# Substitutions in a minibinder against a Pseudomonas phytase-like protein

Target sequence: MGYHEGPALGRGGMSVVSESDSYRYNVFRADDPTQLVGRMEGDGFVRSPENKILYRVNREGFSTKLGKMVGFTRDAGRDGATIVDEHGKALFSVIRV

Starting binder sequence: QRPLSKKEIREYKRRFEVLKKEFERILGKVLEEGENASKADKERLKETHILMFKVLLKLGDNVDDSMIKFFWAQKDAVNAIMRQ

Backbone model:
Amino acid sequence: MGYHEGPALGRGGMSVVSESDSYRYNVFRADDPTQLVGRMEGDGFVRSPENKILYRVNREGFSTKLGKMVGFTRDAGRDGATIVDEHGKALFSVIRV
Amino acid sequence: QRPLSKKEIREYKRRFEVLKKEFERILGKVLEEGENASKADKERLKETHILMFKVLLKLGDNVDDSMIKFFWAQKDAVNAIMRQ
Repeated sequence: MGYHEGPALGRGGMSVVSESDSYRYNVFRADDPTQLVGRMEGDGFVRSPENKILYRVNREGFSTKLGKMVGFTRDAGRDGATIVDEHGKALFSVIRV
Repeated sequence: QRPLSKKEIREYKRRFEVLKKEFERILGKVLEEGENASKADKERLKETHILMFKVLLKLGDNVDDSMIKFFWAQKDAVNAIMRQ
């Protein structure tokens, strides 16, 4: 855990759902699409509705703001992605605004 | 790790700001010198960035979003510079 965890915020990783374009995304719980967890504004972070940083977005998926991986990107495309845990269980749905 | 006192939180945040200013000074020098930047300055830049990370780890839940944003925004630059 730590300094070398995952790549820096670049154009790699979740380029379709990250800072590569002006697209914005809503992040919902995978088990409840009515439960908005936060939003992605393309600067490499997921923020709560109260505008607080919840997760960092890197090439592999979402991490804590200190770099510990929370979930991994699957099925990434222009319209979004799924974030799964290490066992493949869906945690979040990333859906283009 | 045990909770930090309010005084400790203030001191670690102040230490982060000192490290940030030093990081910015070295980064500015390395970027201006380009290919001519010394290996010692590049290594010091990375060392300073690592020290900032260690302060963030001490702060834990007490970190400000601005500190997190700055730290991660500079990681790509540090990595690119170290590859030169």

The target is a phytase-like domain-containing protein from Pseudomonas sp. SDI, and the binder is an 84-residue helical minibinder. All binding outcomes here come from scoring the interfaces of predicted structures, so neither structures nor outcomes are measured.

The site combines the target's N-terminal loop around Y3, strand residues F45, R47 and R56, and loops bearing I53 and K65 to G67. The binder meets it mainly with helices 2 and 3. Each design is compared with the best so far, called the working design. Residues belong to the binder unless marked as the target's.

## 1. W72Y

W72, in helix 3, lies against target R56, L66 and G67 and hydrogen-bonds to the backbone of target K65. The substitution is predicted to be severely damaging and is dropped. No reliable binding pose emerges, but tyrosine probably cannot reproduce both the indole's broad surface and its hydrogen-bond geometry.

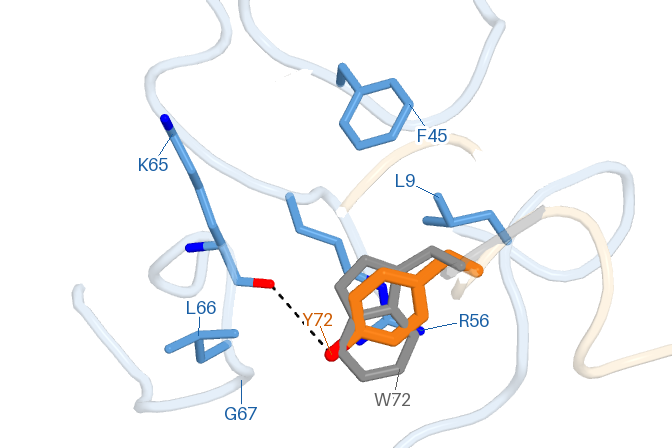
W72Y is shown with target F45, R56, K65 and L66, with the old side chain gray, the new one orange and target residues blue. Each close-up shows one of several predicted models, with close polar atoms joined by dashes; the description keeps to bonds found in a majority of the models.

## 2. D65N+K75V

In helix 3, D65 touches target I53, hydrogen-bonds to its backbone and forms a salt bridge with target K65. K75 rests on target Y3 and bonds to its backbone. Predicted binding is about unchanged, so the working design stays.

The binder shifts, and N65 trades the salt bridge for a hydrogen bond to the target N51 backbone. V75 only grazes target R11 and G12. A gain and a loss may be cancelling.

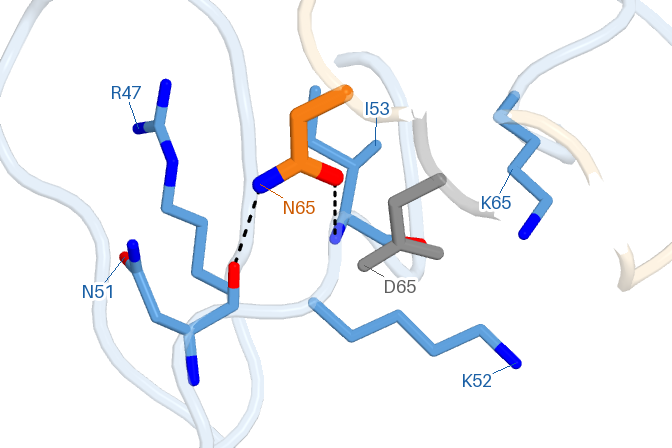
D65N is shown near target N51, I53 and K65.

## 3. D65N

D65, the partner of target I53 and K65, now changes alone. This design is predicted to bind more tightly and becomes the working design.

N65 hydrogen-bonds to the backbones of target N51 and I53, and W72 gains contact with target F45. An amide can both donate and accept hydrogen bonds, which likely suits this loop better than a carboxylate. By comparison, K75V appears to be a cost in design 2.

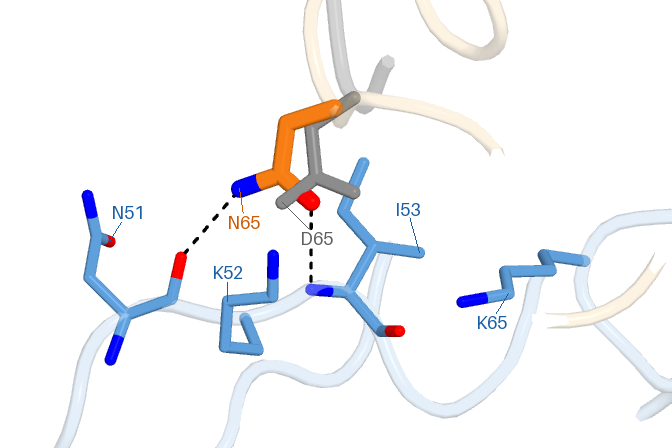
D65N appears beside target N51, K52, I53 and K65.

## 4. N65Y+D76I

N65 bonds to the backbones of target N51 and I53, while D76, also in helix 3, only brushes target P7 and A8. The pair comes out far behind in the prediction and is discarded. The binder cannot be placed with confidence. Tyrosine may be too bulky for the amide's position, though D76I could also contribute.

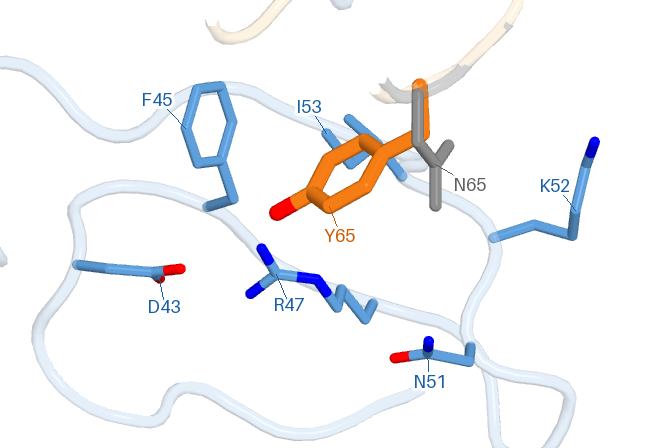
N65Y is overlaid on the earlier pose, near target R47, N51 and I53.

## 5. I50V

I50, in helix 2, leans on target Y3. Valine is predicted to be tolerated without benefit, so I50 remains. V50 still reaches the same tyrosine, suggesting that isoleucine's extra carbon matters little.

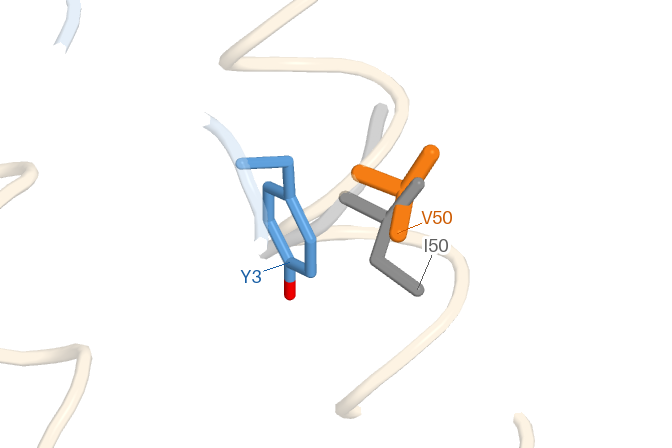
I50V is shown next to target Y3.

## 6. K20R+N65D

K20, in helix 1, has no lasting target contact, whereas N65 bonds to target N51 and I53. The combination is computed to be strongly unfavorable and is not kept.

R20 also makes no lasting contact. D65 lacks the bond to target N51, and I68 loses target I53. Undoing design 3 is the likely cause, although the contacts do not explain so large a drop and K20R is not tested alone.

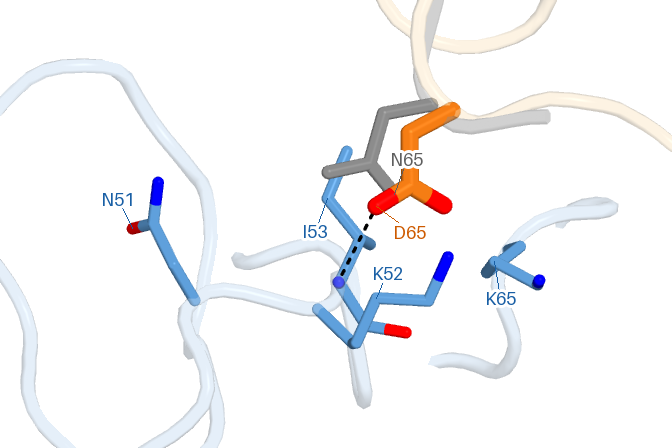
N65D is drawn with target N51, K52, I53 and K65.

## 7. K75Y

In the working design, K75 touches target Y3 and hydrogen-bonds to the backbones of target Y3 and E5. Tyrosine is predicted to boost binding and is carried forward.

Y75 lies along target M1, G2 and Y3 and bonds to the G2 backbone. F71 and W72 gain target M1, and K46 gains target Y3, which F53 and F71 release. The ring probably gives the target's N-terminus a broader surface to settle against.

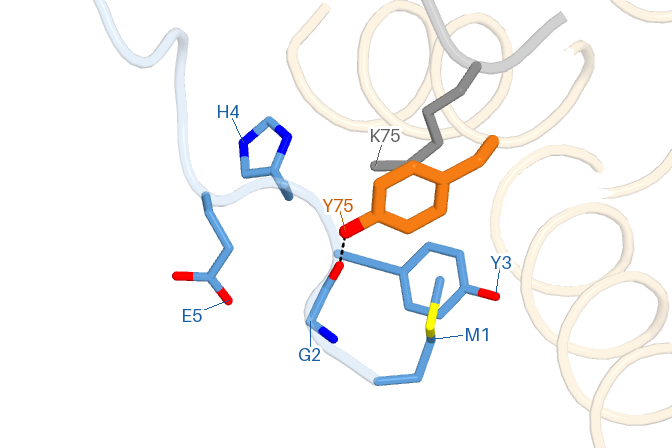
K75Y is shown with target residues M1 through E5.

## 8. K69W

K69, in helix 3, contacts target F45 and I53, with its positive charge near that of target R47. Tryptophan is predicted to diminish binding sharply, and K69 stays. No dependable pose is available to explain this. A rigid indole may not fit where the flexible lysine does, outweighing any relief of charge repulsion.

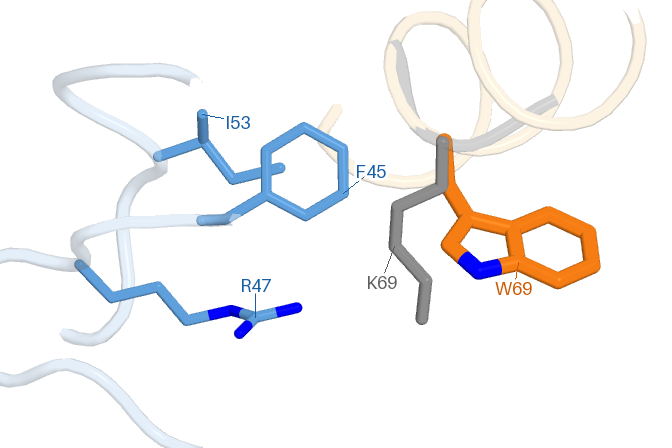
K69W is superimposed on the earlier pose beside target F45, R47 and I53.

## 9. H49V

H49, in helix 2, both touches and hydrogen-bonds to target Y3. The design is predicted to bind more weakly and is set aside.

V49 has no stable target contact and the binder shifts. K46 and I50 lose target Y3 and F53 loses target M1, though D76 gains a salt bridge with target R56. Histidine likely helps hold the target tyrosine against helix 2.

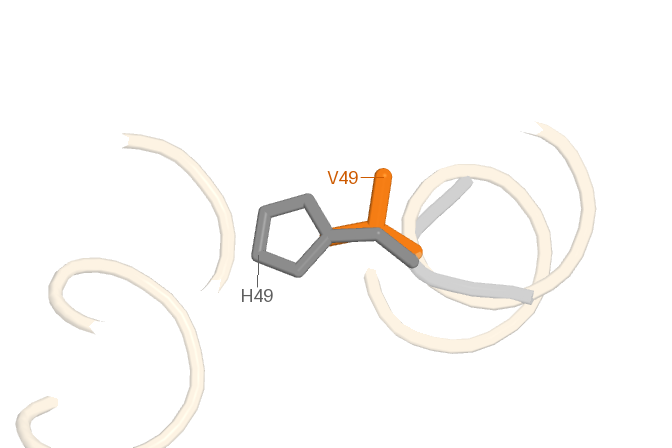
H49V is shown with the old binder laid onto the new pose and no target residue near enough to draw.

## 10. N65L

N65 sits against target I53 and bonds to the backbone there and at target N51. With leucine, the design comes out far behind in the prediction, so asparagine is retained. The pose is uncertain. Leucine is similar in size but its side chain cannot hydrogen-bond, which suggests that this position depends on polar contacts.

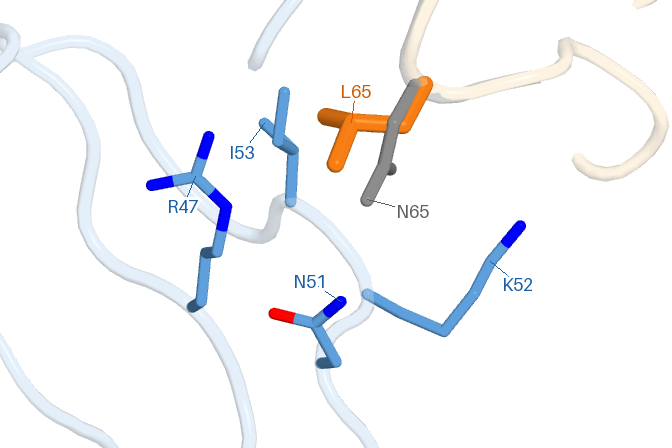
N65L is placed on the earlier pose with target R47, N51, K52 and I53.

## 11. I50V+Y75I

I50 contacts target Y3, and Y75 covers target M1 to Y3 while bonding to the G2 backbone. Together the substitutions are predicted to be highly damaging, and neither is adopted.

In a shifted pose, V50 keeps its contact, but I75 merely skims target Y3 and R56. F53, F71 and W72 all lose target M1. Since I50V alone is neutral in design 5, the short, branched side chain at 75 is the likelier cause.

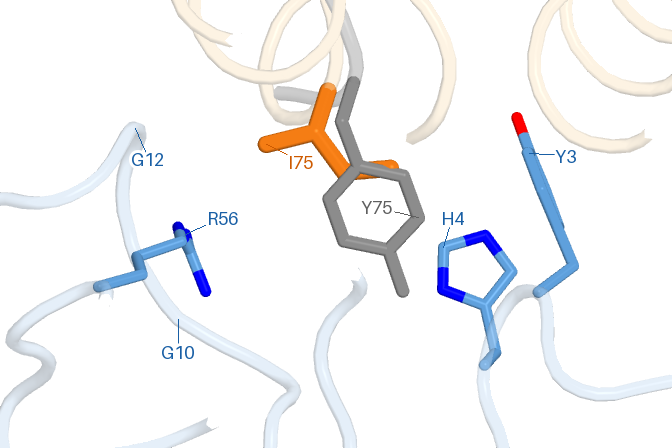
Y75I is shown near target Y3, H4 and R56, with the old binder laid onto the new pose.

## 12. L57M

L57, in helix 2, rests against target L66. The prediction comes out about level, leaving the working design as it is. M57 makes only faint contact with target L66, so this contact seems to contribute modestly.

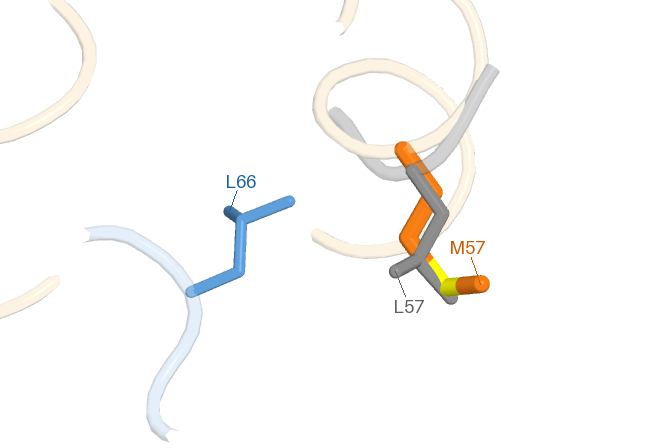
L57M appears alongside target L66.

## 13. Y75F+R83K

Y75 spans target M1 to Y3 and bonds to the G2 backbone. R83, at the end of helix 3, touches target H4 and bonds to it through its own backbone. The pair is computed to be unfavorable and is dropped.

F75 keeps the ring contacts without the hydrogen bond, K83 has no persistent contact, and W72 loses target M1. The missing hydroxyl, the missing arginine or both could be responsible.

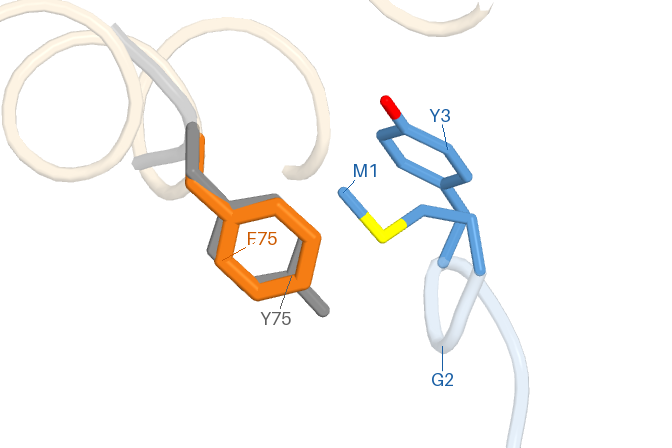
Y75F is drawn with target M1, G2 and Y3.

## 14. S5T+F53H

S5, in the binder's first loop, has no lasting target contact, while F53, in helix 2, touches target M1 and L66. This design comes out ahead in the prediction, and both substitutions enter the working design.

H53 keeps target M1 and hydrogen-bonds to the target L66 backbone, and D76 gains a salt bridge with target R56. T5 remains unengaged. A polar ring satisfying a backbone group is a plausible explanation, but neither substitution is tested alone.

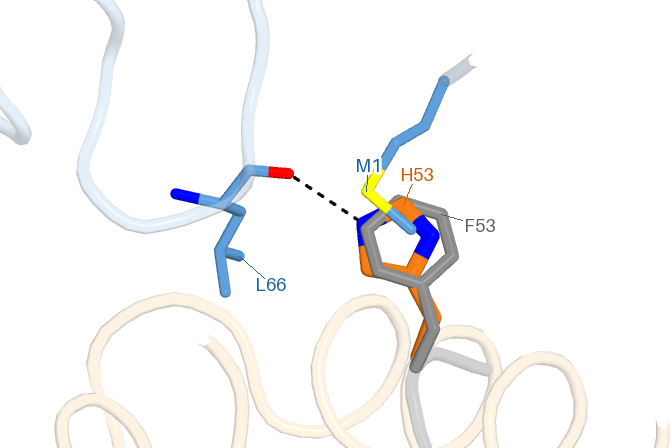
F53H is shown with target M1 and L66.

## 15. L56K

L56, in helix 2, lies against target L66. The lysine design is predicted to bind far more weakly and is discarded. It yields no trustworthy pose. Placing a charge against a nonpolar side chain probably costs hydration, and nearby target K65 may add repulsion.

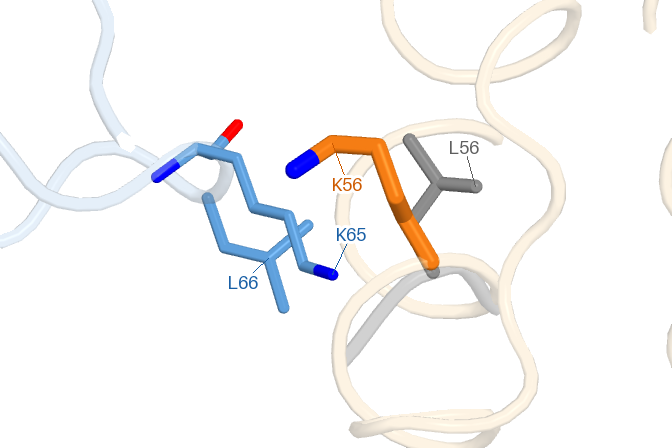
L56K is overlaid on the earlier pose next to target K65 and L66.

## 16. D76E+N79V

In helix 3, D76 pairs with target R56 and N79 hydrogen-bonds to the target H4 backbone. The substitutions are computed to be roughly neutral and are not carried forward. E76 preserves the salt bridge, while V79 loses the hydrogen bond and scarcely reaches target Y3. Either that bond matters little or the changes compensate for its loss.

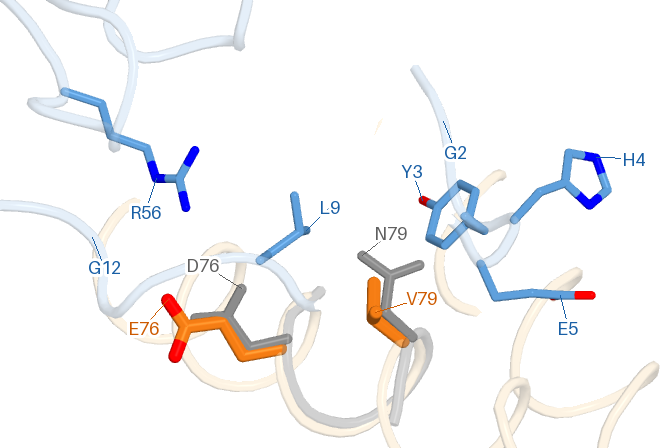
D76E+N79V is shown with target Y3, H4 and R56.

## The resulting design and what the target wants

The best overall is design 14, which carries S5T+F53H+D65N+K75Y and is predicted to bind far more tightly than the starting binder.

Final sequence: QRPLTKKEIREYKRRFEVLKKEFERILGKVLEEGENASKADKERLKETHILMHKVLLKLGDNVDNSMIKFFWAQYDAVNAIMRQ

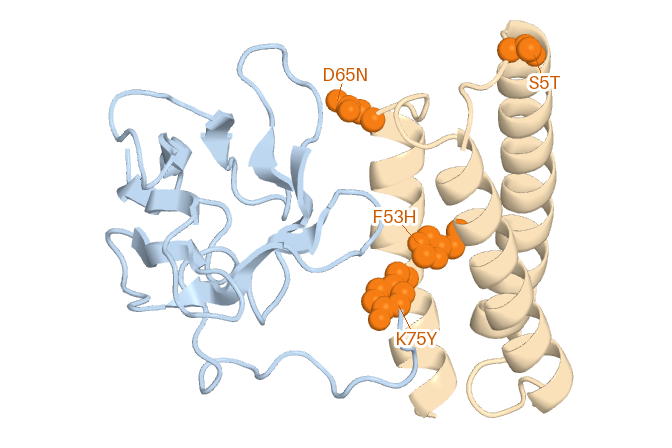
The whole final complex shows the target in pale blue, the binder in pale orange and the side chains that differ from the start as orange spheres.

The predictions favor side chains that combine close packing with hydrogen bonds to the backbone of the target's loops. The clearest cases are a small amide at 65 for target N51 and I53, tryptophan at 72 for target K65 to G67, and tyrosine at 75 for the target's N-terminus. Histidine at 53 fits the pattern, with less direct support. Around these, the predictions favor histidine at 49 for target Y3, nonpolar leucine at 56 for target L66, and flexible lysine at 69 over target F45 and I53.

Conservative changes at 50 and 57 are predicted to be tolerated, as is D76E+N79V. The predictions argue against acidic, aliphatic or bulky aromatic residues at 65, short branched ones at 49 or 75, a smaller ring at 72, tryptophan at 69 and a positive charge at 56.